The binder covered a patch of Mycoplasma translation initiation factor IF-3 made of one helix and the loops nearby, a surface mixing hydrophobic side chains with lysines and small polar groups. Every structure and binding effect here was computed, not measured.

Target sequence: MLNEDIQGDSFRLVEGEGASRVVSREEMFSIAKQRQLDLLLVNNKTNPPVVKLLNFSEFQREQSKQAYQSSKKEKGKVSIKQKSITLKLKIDEHDLQWKVKKTKEWLGSGEKVQLIIRTPYEISETKAIIANNLFKRFSELVKEEGRSLEPLKSISPSQYTCVFHPHSDIKK

Starting minibinder, 67 residues: SERRERIRRLLRILVRAVDELLEEEDPGKYERLERLIKEAMRELAEAQGVSYERAKRRFYARLAEAQ

I'll label target residues as such; all others are the binder's. On helix 1, V18, L21 and L22 lay against target L89, K90, T126 and I130, while D19 and E23 formed salt bridges with target K90. E25, in a loop, and P27, Y30 and E34, on helix 2, followed the target from P120 to K127. Helix 3 set K56, Y60 and A64 along the target helix. Each mutant was compared with the template, meaning the best design at that point.

The binder bearing E23→T was predicted to engage the target about as tightly as the template. Threonine still touched target K90 but gave up the salt bridge, suggesting that this charge pair was dispensable. The template stayed.

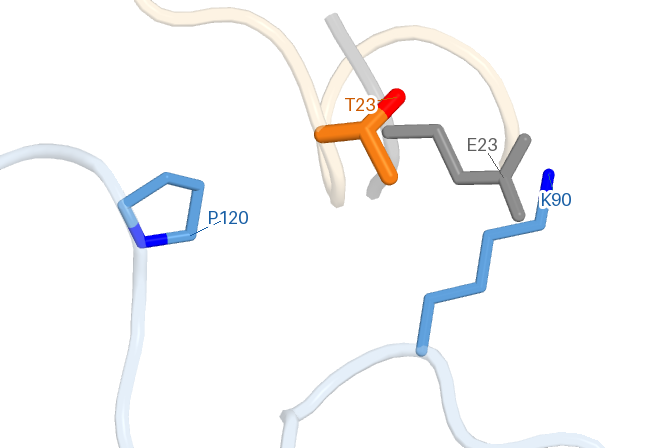
E23→T near target K90 and P120, with the old side chain gray, the new one orange and target residues blue. In every panel, a dashed line is a polar contact in that particular model; the description keeps to bonds found in a majority of the models.

The L21→K + L22→I mutant badly underperformed the template in modelled binding. L21 had rested on target T126, and L22 on target L89, K90 and I130. No reliable pose emerged. A charge in this greasy patch or a beta-branched side chain could each have spoiled the fit.

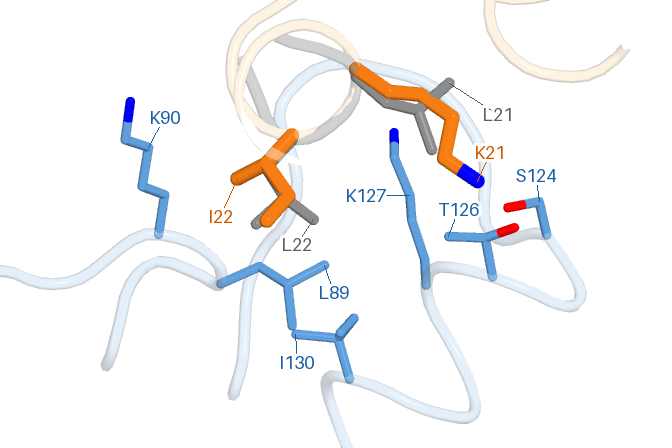
L21→K + L22→I laid onto the earlier pose, near target L89, K90, T126 and I130.

Predicted binding improved after E31→R, and this mutant became the template. Neither side chain at this helix 2 position held a steady target contact, and E34 lost its hydrogen bond to target T126, so the contacts don't explain the gain.

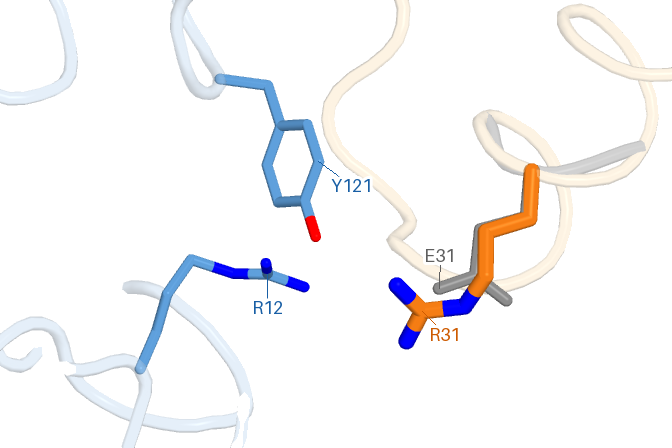
E31→R near target R12 and Y121, with the old binder laid onto the new pose.

Incorporating E5→R + Y30→N was predicted to boost affinity greatly, and both were carried forward. Position 5, on helix 1, had no lasting contact before or after. Y30 had leaned on target Y121 and K127 and hydrogen-bonded to target S124; the smaller asparagine stayed against target Y121 and hydrogen-bonded to target K127. Nearby, L21 reached target K127, E25 bonded to the backbone of target Y121, and E34 regained target T126, while Y60 lost its contacts with target T126 and N133. Asparagine may have let this region seat more snugly, though neither mutation was tested alone.

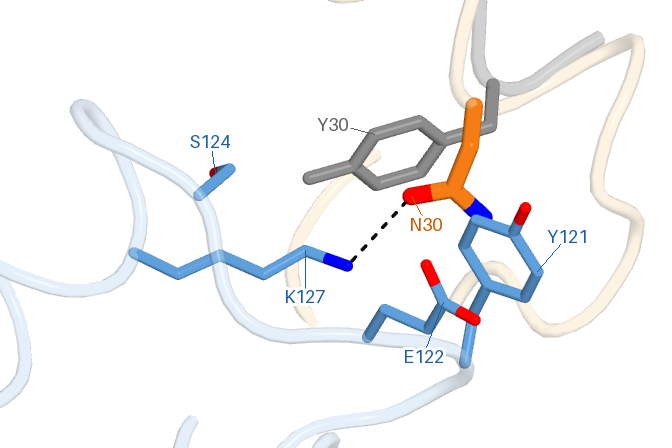
Y30→N among target Y121, E122, S124 and K127.

In the model, E23→D left the binder no better or worse at binding, and it wasn't kept. The shorter acid preserved both the packing and the salt bridge with target K90.

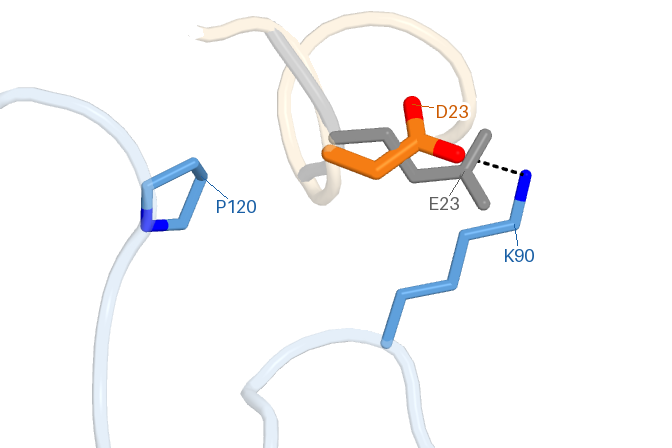
E23→D beside target K90 and P120.

With L21→P, the binder was predicted to engage the target far less tightly than the template. The leucine had covered target T126 and K127, and the mutant couldn't be placed with confidence. Proline lacks a backbone NH, so it probably disturbed helix 1 as well as removing that packing.

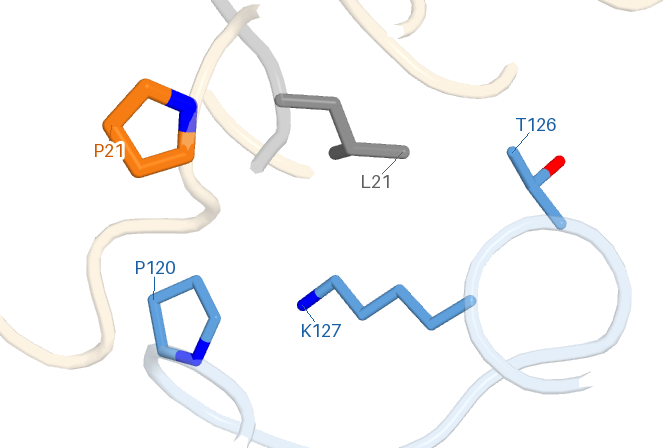
L21→P laid onto the earlier pose, near target P120, T126 and K127.

Computed binding for P27→D + N30→Y fell far short of the template's, with no dependable pose. Both original residues had sat against target Y121, and N30 had bonded to target K127. Tyrosine had docked in earlier designs, so I'd suspect that swapping the proline ring for a charge contributed.

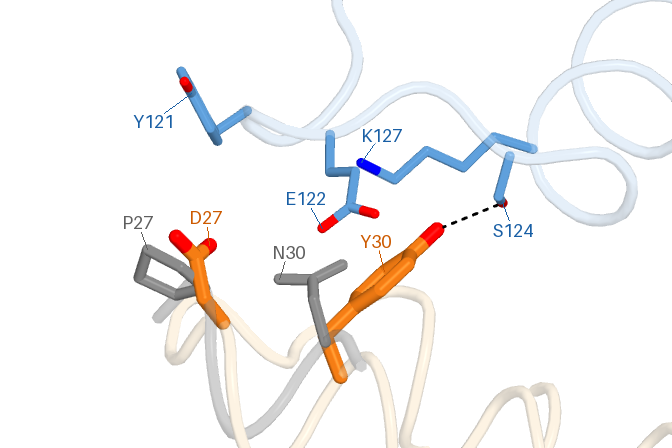
P27→D + N30→Y with target Y121, E122, S124 and K127.

Modelled binding deteriorated sharply after L21→F + E25→A. Phenylalanine still met target T126 and K127, but alanine only grazed target P120 and Y121, losing glutamate's hydrogen bond to the latter's backbone. Y60 recovered a backbone hydrogen bond with target N133. The missing loop contact is a plausible cause, although the aromatic bulk could also have hurt.

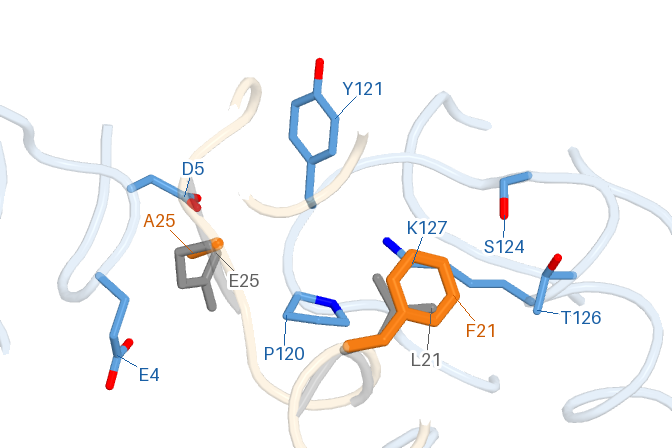
L21→F + E25→A near target P120, Y121, T126 and K127, with the old binder laid onto the new pose.

Introducing L36→R made no real difference to predicted affinity, and the template stayed. Neither residue at this helix 2 position engaged the target steadily, which probably let it accept a charge.

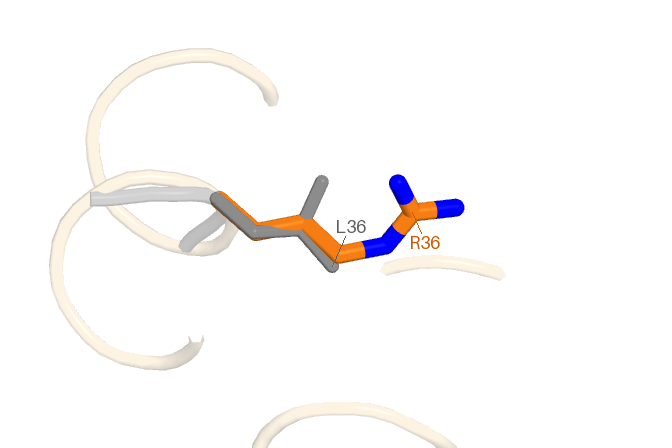
L36→R, with no target residue close enough to draw.

In the model, N30→G left the binder far worse at binding. Glycine hardly reached target Y121 and lost the bond to target K127. E25 also lost its bond to target Y121, though D19 gained packing against target K90. This single mutation suggests that asparagine helped organize the region, and glycine's flexibility may have loosened helix 2 too.

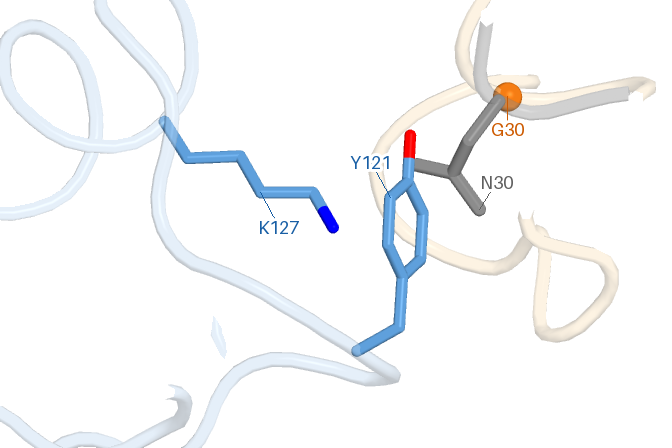
N30→G beside target Y121 and K127.

The binder carrying L21→A + R35→K was expected to hold the target less tightly than the template. Alanine merely brushed target P120 and K127, and position 35 had no steady contact either way. V18, D19 and R31 picked up contacts with target T126, K90 and Y121 respectively, while A64 left target N133. Losing leucine's packing seems the likelier cause.

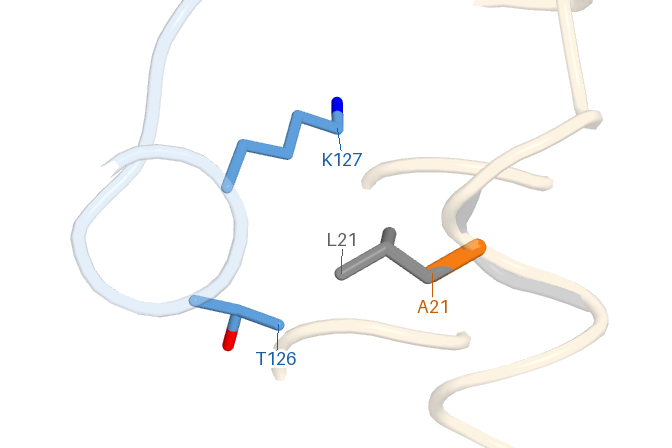
L21→A beside target T126 and K127.

The L21→N + E34→Q mutant greatly underperformed the template in predicted binding and gave no trustworthy pose. Asparagine put a polar group where leucine had covered target T126 and K127. Glutamine removed the charge from a residue hydrogen-bonded to target S124 and T126, whose hydroxyls suit a carboxylate. Either could have mattered.

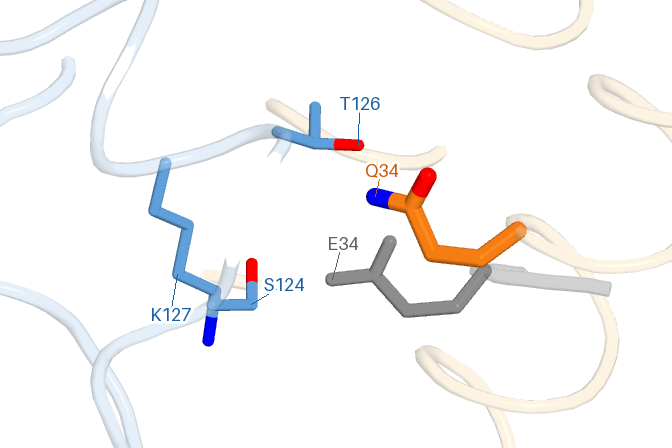
E34→Q laid onto the earlier pose, near target S124, T126 and K127.

Computed binding worsened after E23→W + Q67→G. Tryptophan lay against target K90 without a salt bridge, and the terminal glycine lost glutamine's faint contact with target R137. Since threonine had managed without that bridge, tryptophan's bulk or the terminal change is a better guess than lost charge.

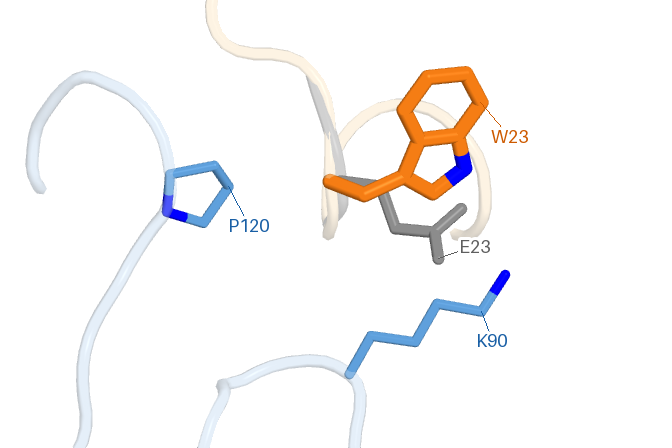
E23→W near target K90 and P120.

Incorporating E24→M + Q67→W was predicted to reduce affinity severely. Loop position 24 only skimmed target P120 and Y121 either way. W67 gained packing on target I130 and a backbone hydrogen bond with target R137, and E34 and Y60 added contacts around target T126. However, E25 and N30 lost their hydrogen bonds to target Y121 and K127, which may have outweighed those gains.

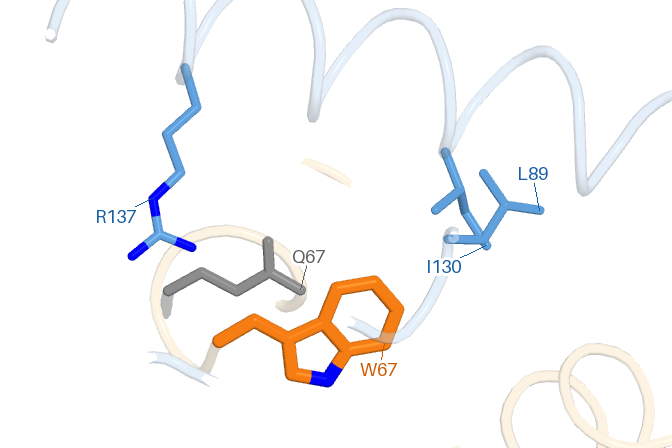
Q67→W with target L89, I130 and R137.

As modelled, P27→I + A64→N made the binder worse at binding. I27 still lay against target Y121 and N64 against target N133, just like their predecessors, so the contacts offer no explanation.

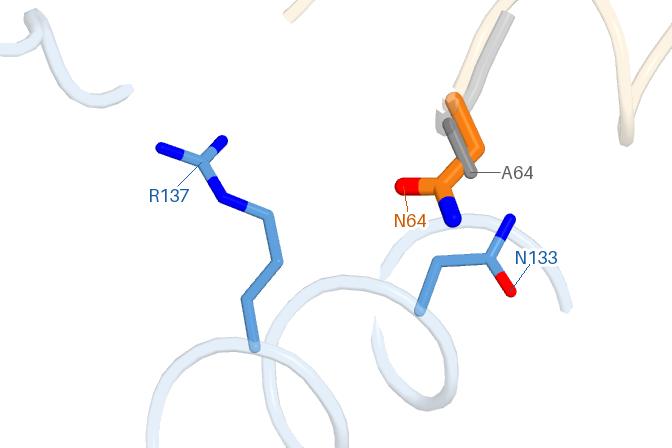
A64→N near target N133 and R137.

The binder bearing K56→G was predicted to engage the target about as tightly as the template, which stayed. Both the salt bridge to target E125 and the packing on target I129 disappeared, so these apparently contributed little overall.

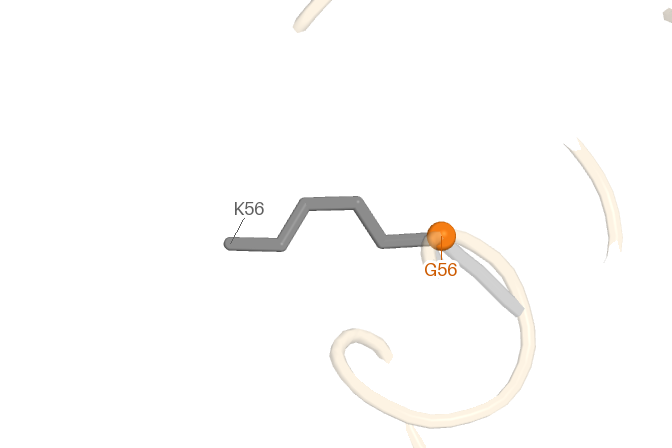
K56→G with the old binder laid onto the new pose and no target residue near enough to draw.

The E23→Y + A64→T mutant trailed the template in computed binding. Tyrosine kept contact with target K90 but not the salt bridge, and threonine replaced alanine's packing on target N133 with a hydrogen bond. An aromatic at 23 might fit poorly, or a beta-branched residue might suit helix 3 less well.

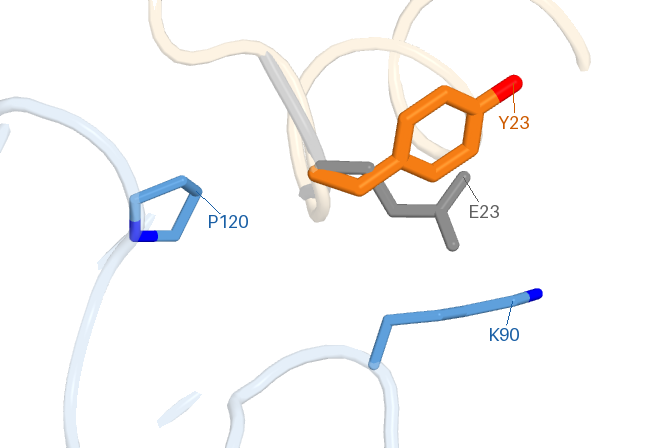
E23→Y beside target K90 and P120.

Predicted binding deteriorated drastically after V18→E + Y60→F, leaving no convincing pose. V18 had touched target I130, and Y60 target I129 and I130. Pressing a carboxylate against isoleucine looks costlier than deleting a hydroxyl, but the mutations weren't separated.

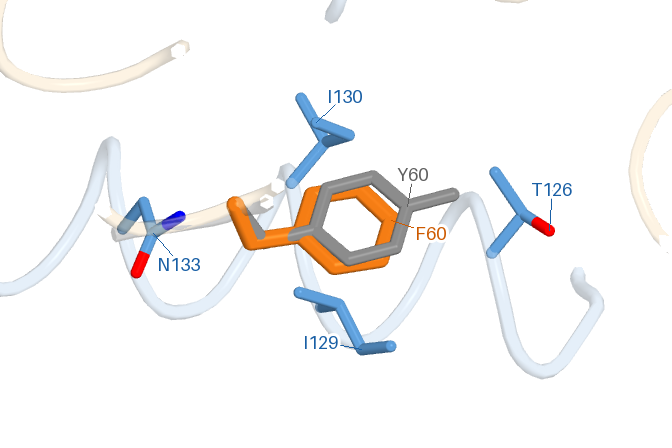
Y60→F laid onto the earlier pose, near target T126, I129, I130 and N133.

The best design overall was the start plus E5→R + Y30→N + E31→R. It was predicted to bind far better than the starting design, with a confidently modelled interface.

Final sequence: SERRRRIRRLLRILVRAVDELLEEEDPGKNRRLERLIKEAMRELAEAQGVSYERAKRRFYARLAEAQ

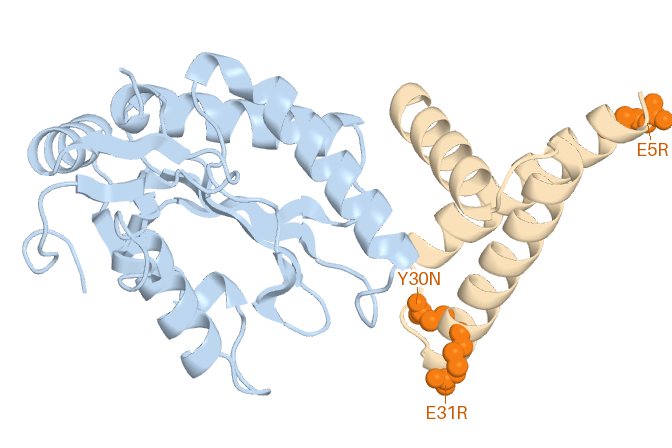
The final complex, with the target pale blue, the binder pale orange and the side chains of E5→R + Y30→N + E31→R as orange spheres.

For this target, the predictions favored hydrophobic packing next to a set of hydrogen bonds. The packing came from leucine at 21 on target T126 and K127, with V18, L22 and Y60 around target I130 and P27 on target Y121. The hydrogen bonds ran from asparagine at 30 to target K127, glutamate at 25 to the backbone of target Y121, and glutamate at 34 to target S124 and T126. Among these positions, only 21 and 30 were tested by single mutations. Arginine at 31 was also favored, despite having no steady contact.

There was latitude at 36 and 56, and at 23 for threonine or aspartate. The predictions argued against proline at 21 and glycine at 30. Less certainly, because the mutations came in pairs, they also disfavored other replacements for L21, a charge at 18 or 27, aromatics at 23, larger residues at 64, and new contacts gained at the expense of the E25 and N30 hydrogen bonds.